The starting design is a 115-residue nanobody that sits against a largely helical face of a bacterial protein from the nucleotidyltransferase substrate binding protein family. All structures and outcomes here are computed, and none comes from an experiment.

Target sequence: MADAEIRWMQRFDNFKRAHLQFKNALQLMRERSLSDLEKQGLIQAFEFTYELAWNLLRDYLMWQGDANLAGSRDTFREAFKRDLIKDGHAWMAMLQDRNRTVHTYNESTANEIISQIELIYAGLFSELELTFNRLNISD

Starting nanobody: QVQLQESGGGLVQAGGSLRLSCAVSGITFSKATMYWYRQAPGKQRELVAIIYSDGRENYADSAKGRFTISRDNTKNTVYLQMDNLKPEDTAVYYCNASLGLDSYWGQGTQVTVSS

In silico complex, binder last:
């Protein structure tokens, strides 16, 4: 009953678990060179964490009464407007890179995306967790 | 009309310093995330540094320890302090602003580091 009414909180729990697995994979990369298989695992953890992240934003905004969100672009626009995220363009770039990983293995593309994950995207996930921890506690 | 105007580039000897500035108008600067990129001849544009709207910073490995990004929200300006410059730092340096879902680019300023 309460869980059915608070979908974003369930989504947030799932996001936190995926984010932890992603952070562990990223930390391994900082300690040593990753094999090709481990790079694929890092990218897969990124993809899964991203899916939960954008749906967390969408679930929260819908719970707040915004029923007009058609997809991730609308979700990021509204999330930025409400100060849930600080860089909507970076979230859009993350969507584009997530889409690039779906189609074919390409070592050059994988290395580019891993670089963006380390420099930009990991910070987006960490910031999202801090924001929703605050929202989860205060009401 | 959004304008980003870089300044502070020029010719400097190796080991020297330069401070780049990027003045921004036409957007709510205090909410923007600001980036510095650079592009050397024949190479792809690469990220140098990020400063978020709350002041947190991040750096590419090539810049870490030598370059410092900062912002002044009262002047709508982002800076890149570049110390201990090397010939491989020679590039056109670009300012970029991200606001909402949009991204805006400056025209770039040339930095040339002689040996």
């Amino acid at each position: 009953m309460a869980d059915a009414e608070i979908r974003w909180m369930q989504r947030f729990d799932n996001f936190k678990r995926a984010h932890l697995q992603f952070k562990n994979a990223l930390q391994l990369m900082r300690e040593r060179s990753l094999s090709d298989l481990e790079k694929q695992g890092l990218i897969q953890a990124f993809e899964f964490t991203y899916e939960l992240a954008w749906n967390l934003l969408r679930d929260y905004l819908m719970w707040q009464g915004d029923a007009n969100l058609a997809g991730s672009r609308d979700t990021f626009r509204e999330a930025f407007k409400r100060d849930l995220i600080k860089d909507g363009h970076a979230w859009m770039a993350m969507l584009q890179d997530r889409n690039r990983t779906v189609h074919t293995y390409n070592e050059s593309t994988a290395n580019e995306i891993i670089s963006q994950i380390e420099l930009i995207y990991a910070g987006l996930f960490s910031e999202l967790e801090l924001t929703f921890n605050r929202l989860n506690i205060s009401d | 009309q959004v304008q980003l105007q870089e300044s502070g580039g020029g010719l400097v000897q190796a080991g020297g310093s330069l401070r780049l500035s990027c003045a921004v108008s036409g957007i709510t600067f205090s909410k923007a995330t600001m980036y510095w990129y650079r592009q050397a001849p024949g190479k792809q544009r690469e990220l140098v540094a990020i400063i978020y709207s709350d002041g947190r910073e991040n750096y590419a490995d090539s810049a870490k320890g030598r370059f410092t990004i900062s912002r002044d929200n009262t002047k709508n300006t982002v800076y890149l302090q570049m110390d201990n410059l090397k010939p491989e730092d020679t590039a056109v340096y670009y300012c970029n602003a991200s606001l909402g879902l949009d991204s805006y680019w400056g025209q770039g300023t040339q930095v040339t580091v002689s040996s």

Numbering runs sequentially along each chain, not by an antibody scheme. The binder's T33 and Y35 in CDR1 and S98 in CDR3 gather around target D87. Further along CDR3, L99 rests on target F80, G100 forms backbone hydrogen bonds with target G88 and H89, and L101 lies among target R73, F76, R77, G88 and M92. In CDR2, R56 forms a salt bridge with target E127, which also has the binder's like-charged D54 nearby.

The first round mutates the binder's T to E at position 33. The predicted affinity trails that of the starting design by a wide margin. T33 lies against target D87, whereas the variant cannot be placed reliably. A likely reason is repulsion between the new carboxylate and that aspartate.

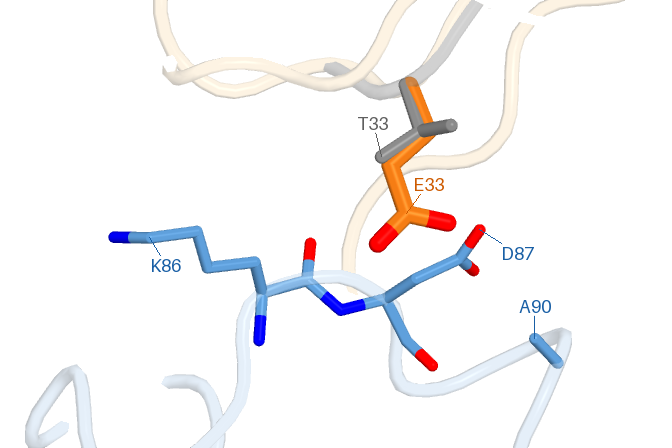
T to E at position 33, overlaid on the earlier pose, with the old side chain gray, the new one orange, and target K86, D87 and A90 blue. Throughout, dashed lines are the polar contacts of just the one model drawn; the text goes by what most predictions agree on, which may be fewer bonds.

With S to Y at position 98 and L to Y at position 101, the computed verdict for binding is severe impairment. S98 hydrogen-bonds to target D87 and L101 nestles beside target F76, but the variant has no dependable binding geometry. Either tyrosine may be too bulky, and their effects cannot be separated.

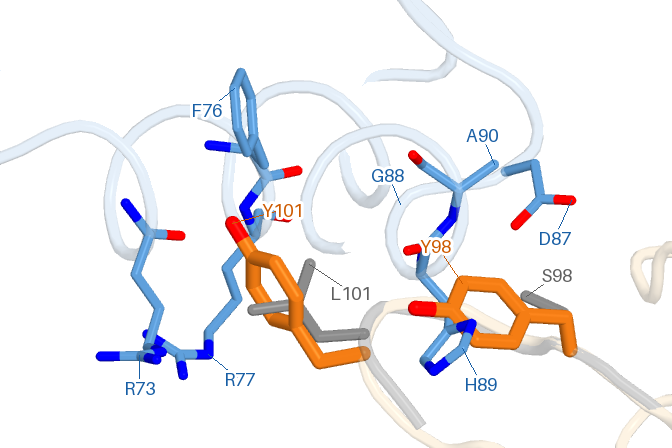
S to Y at position 98 and L to Y at position 101, overlaid on the earlier pose near target F76, R77, D87 and H89.

Against the target, a variant with G to S at position 100 and L to F at position 101 is predicted to perform far worse than the starting design. No convincing placement emerges. G100 pairs closely with the target's backbone at G88 and H89, which may require glycine's flexibility, though the larger neighbour could also contribute.

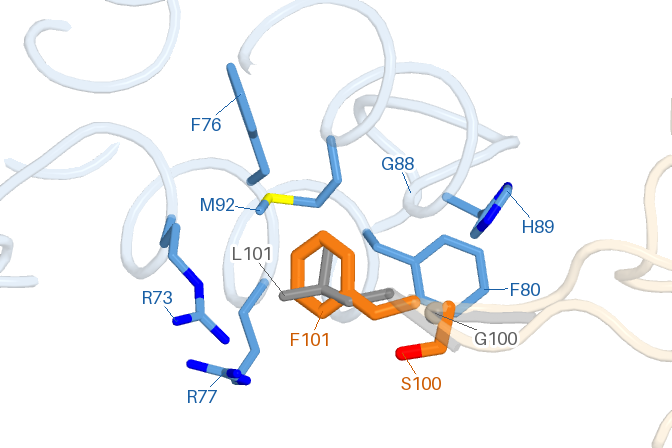
G to S at position 100 and L to F at position 101, with target F76, F80, G88, H89 and M92.

If K is changed to W at position 31, the nanobody is expected to bind better, and this becomes the best design so far. K31 only grazes target F80 and K86, and W31 only grazes K86, so any benefit seems indirect. Binder T33 gains a hydrogen bond to target D87, while binder Y35 packs against target I120 and binder Y52 bonds to that residue's backbone. L101 loses touch with target M92.

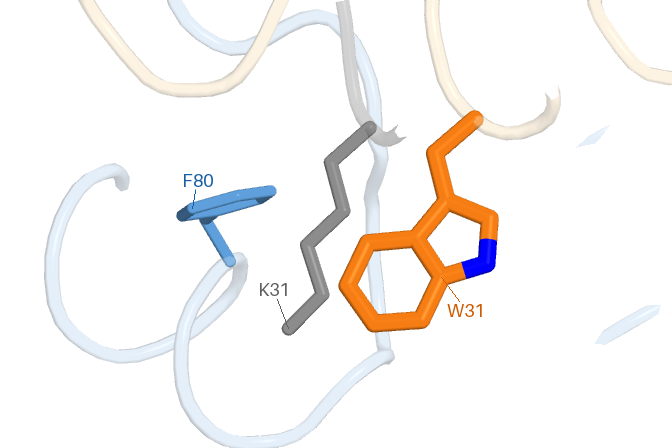
K to W at position 31, with target F80.

With S to R at position 103, modelled binding falls far short of the best design so far. Both side chains lie against target H89, and binder K64 gains a salt bridge to target E118. These contacts do not explain the loss.

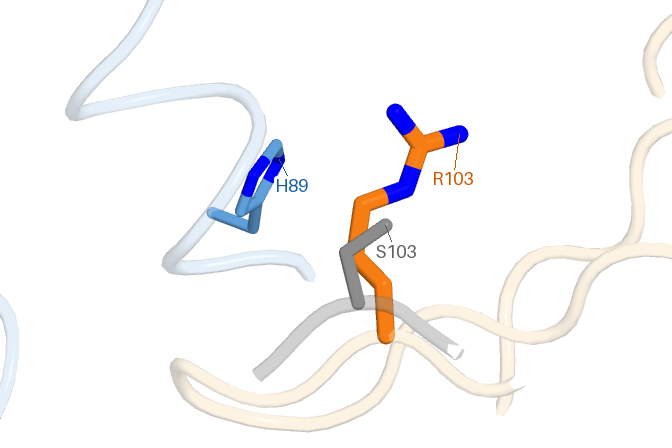
S to R at position 103, beside target H89.

The next round combines D to S at position 54 with L to F at position 101. The predicted affinity greatly exceeds that of the best design so far, and both mutations are kept. D54 has no stable contact at this stage, whereas the neutral S54 hydrogen-bonds to target E127. F101 retains target F76, R77 and G88, leaves R73, and reaches F80 and M92, largely nonpolar company that suits an aromatic ring. Elsewhere, binder Y52 settles against target E127, while binder S53 and L99 lose contact with target K86 and F80 respectively. This round cannot divide the credit, but it shifts suspicion for the earlier failure with F101 toward S100.

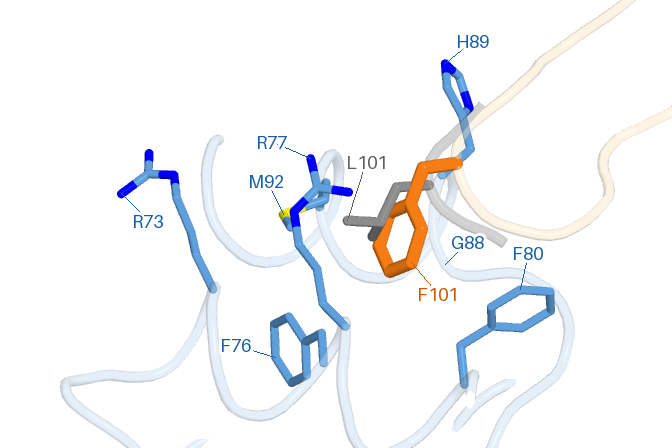
L to F at position 101, among target F76, R77, F80, G88 and M92.

If W to K at position 31 and S to N at position 98 are introduced, the computed verdict is improvement, and both are carried forward. The restored lysine lies against target K86, as W31 now does, and adds a salt bridge to target D83. N98 keeps serine's hydrogen bond to target D87, and its longer side chain also packs against D87 and H89. Binder L99 regains target F80. Either mutation could account for the gain.

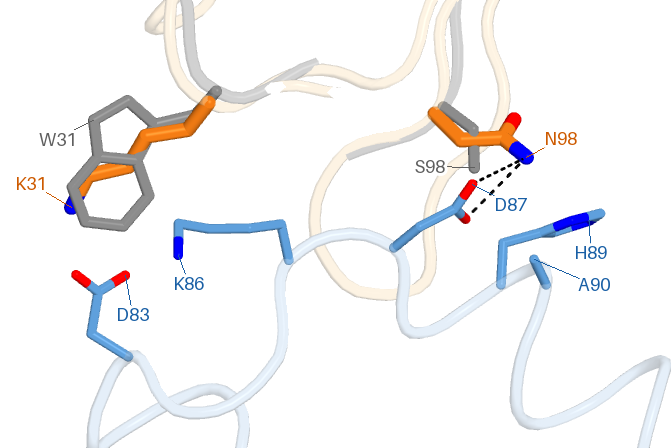
W to K at position 31 and S to N at position 98, with target D83, K86, D87 and H89.

A variant with Y to Q at position 52 and Y to R at position 59 is predicted to perform worse than the best design so far. Q52 still rests on target G123 and E127 but lacks tyrosine's hydrogen bond to the I120 backbone. Position 59 only brushes target L119 with either residue, although binder N58 trades its bond to the L119 backbone for simple packing. The lost bonds are a plausible cause.

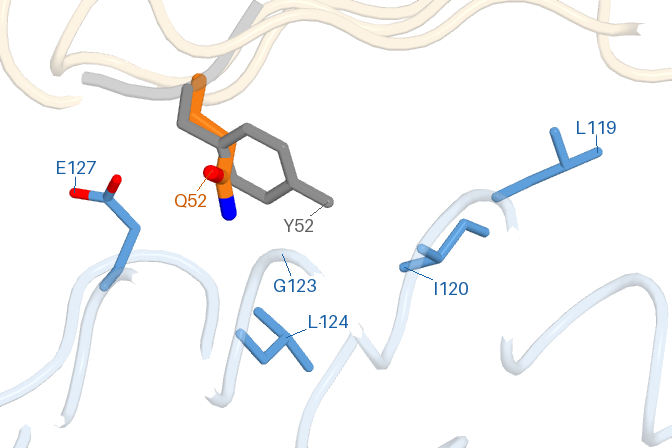
Y to Q at position 52, with target I120, G123 and E127.

If S is changed to R at position 54 and D to G at position 102, the nanobody is expected to bind far worse. S54 hydrogen-bonds to target E127 and D102 scarcely meets target H89, while the variant's placement is uncertain. Arginine may crowd its site, or glycine may loosen CDR3.

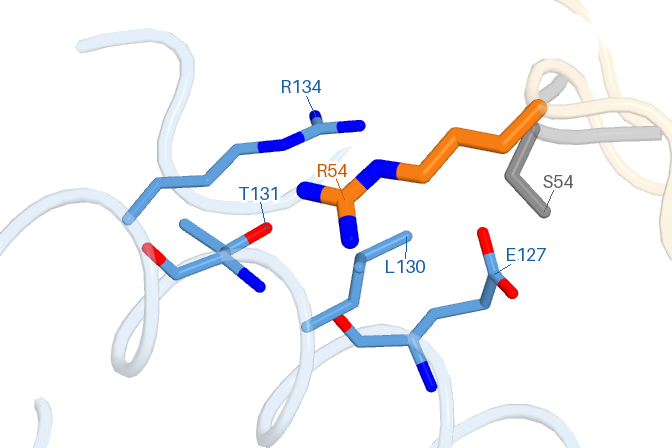
S to R at position 54, overlaid on the earlier pose near target E127, L130, T131 and R134.

With L to F at position 99 and S to L at position 103, modelled binding underperforms the best design so far. L99 sits against target F80, but F99 only skims F80 and K86. L103 keeps serine's contact with target H89. Around target D87, binder Y35 and N98 lose their hydrogen bonds and T33 its packing, suggesting that the added bulk unsettles the neighbouring polar cluster.

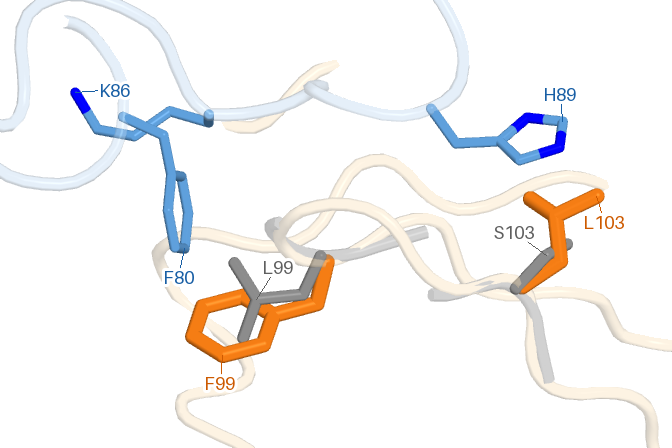
L to F at position 99 and S to L at position 103, with target F80, K86 and H89.

The predicted affinity conferred by Y to K at position 35 roughly equals that of the best design so far, which stays unchanged. Y35 hydrogen-bonds to target D87 and leans on I120, whereas K35 finds no lasting partner. The tyrosine's contacts thus appear dispensable, a reminder that a visible bond need not contribute much.

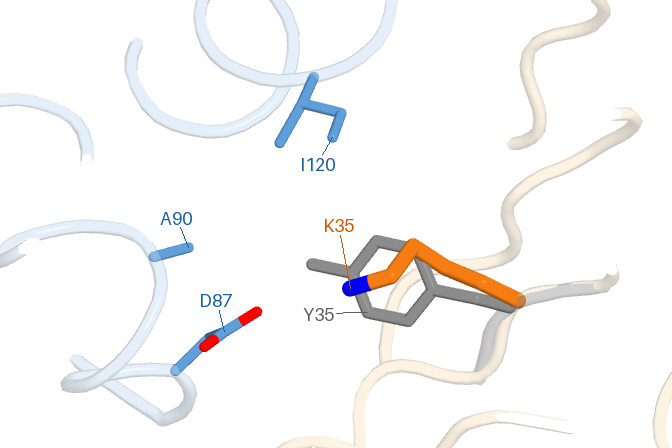
Y to K at position 35, with target D87, A90 and I120.

For D to T at position 102, the computed verdict is essentially no change, and the aspartate stays. D102 hardly reaches target H89 and T102 makes no persistent contact, as befits a position on the margin of the interface.

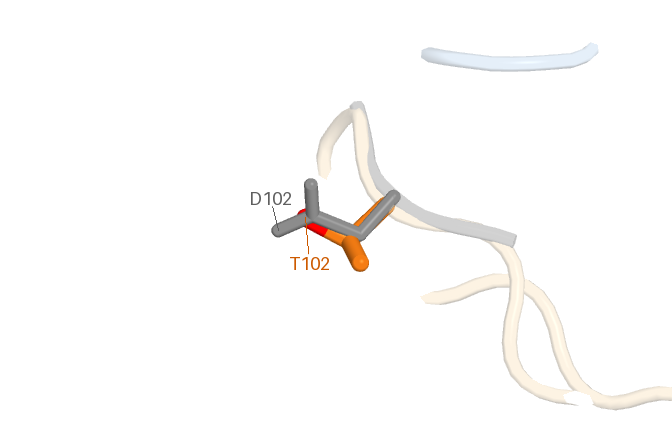
D to T at position 102, with no target residue near enough to be drawn.

Against the target, a variant with S to R at position 54 and G to Y at position 100 is predicted to perform far worse than the best design so far. In place of serine's hydrogen bond, R54 forms a salt bridge with target E127 and bonds to its backbone and to T131, but it also approaches the target's positive K86 and R134. Y100 preserves glycine's backbone bonds and lies against target F80, which binder L99 no longer contacts. Charge repulsion or the displacement of L99 may outweigh the new interactions.

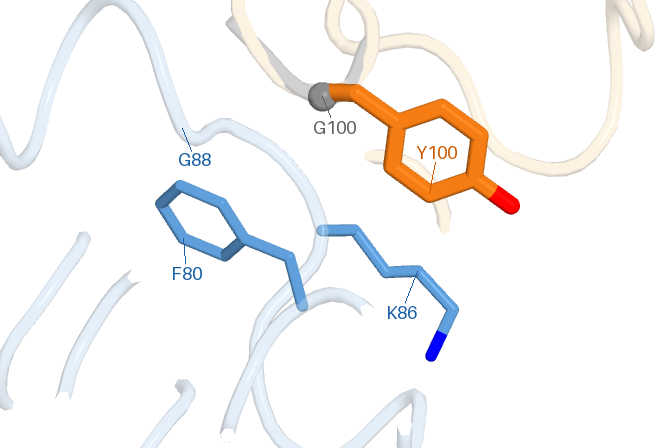
G to Y at position 100, with target F80, K86 and G88.

If S is changed to H at position 54 and F to N at position 101, the nanobody is expected to bind far worse. No trustworthy arrangement of the complex results. A small polar amide is probably a poor substitute for a ring among target F76, F80 and M92, and histidine may not reproduce serine's bond to target E127.

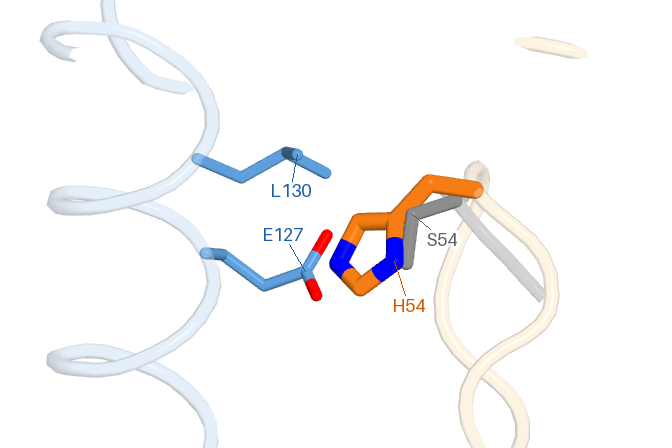
S to H at position 54, overlaid on the earlier pose near target E127 and L130.

With S to D at position 54, modelled binding falls far below that of the best design so far. A hydrogen bond to target E127 gives way to two neighbouring negative charges. Binder K31 also loses its packing against target K86, and binder T33 its bond to target D87. This lone reversal shows that serine in place of aspartate matters in itself, probably by relieving repulsion as well as supplying a bond.

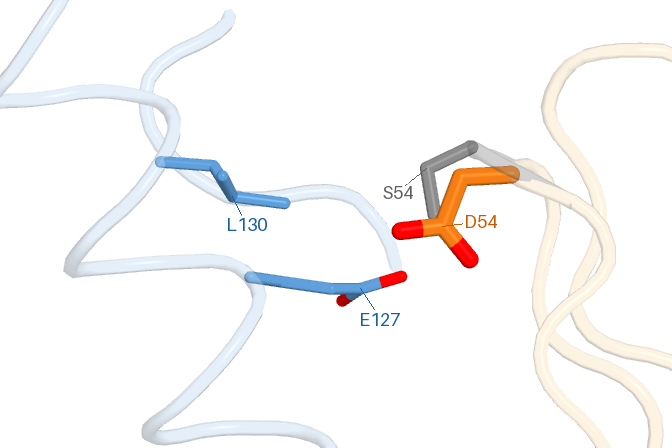
S to D at position 54, with target E127 and L130.

The best design overall comes from the seventh round and is predicted to bind far better than the start. It carries D to S at position 54, S to N at position 98 and L to F at position 101, with position 31 back at its original lysine.

Final nanobody: QVQLQESGGGLVQAGGSLRLSCAVSGITFSKATMYWYRQAPGKQRELVAIIYSSGRENYADSAKGRFTISRDNTKNTVYLQMDNLKPEDTAVYYCNANLGFDSYWGQGTQVTVSS

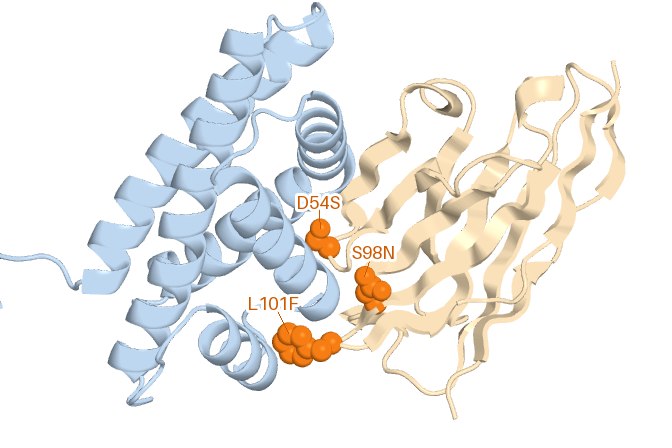
The final complex, with the target pale blue, the binder pale orange, and side chains that differ from the start as orange spheres.

The predictions favor a binder that meets this target's acidic residues with hydrogen-bond donors or well-placed positive charges. Target E127 is served by a small, neutral serine at binder position 54 alongside R56, target D87 by the compact polar T33 and N98, and target D83 by K31. The patch around target F76, F80 and M92 suits hydrophobic side chains, here the binder's L99 and F101, with G100 between them pairing with the target's backbone. Binder Y52 and N58 add bonds to the target's backbone from E118 to I120. The preferences at positions 52 and 98 to 101 rest on paired mutations and are less certain.

The clearest things to avoid are acidic side chains at binder positions 33 and 54, and arginine at 103. Variants that enlarge positions 54, 99 or 100, or put tyrosine at 98 or a polar group at 101, also fare worse in the predictions, though always alongside another mutation. Lysine at 35 and threonine at 102 are tolerated but bring no predicted gain.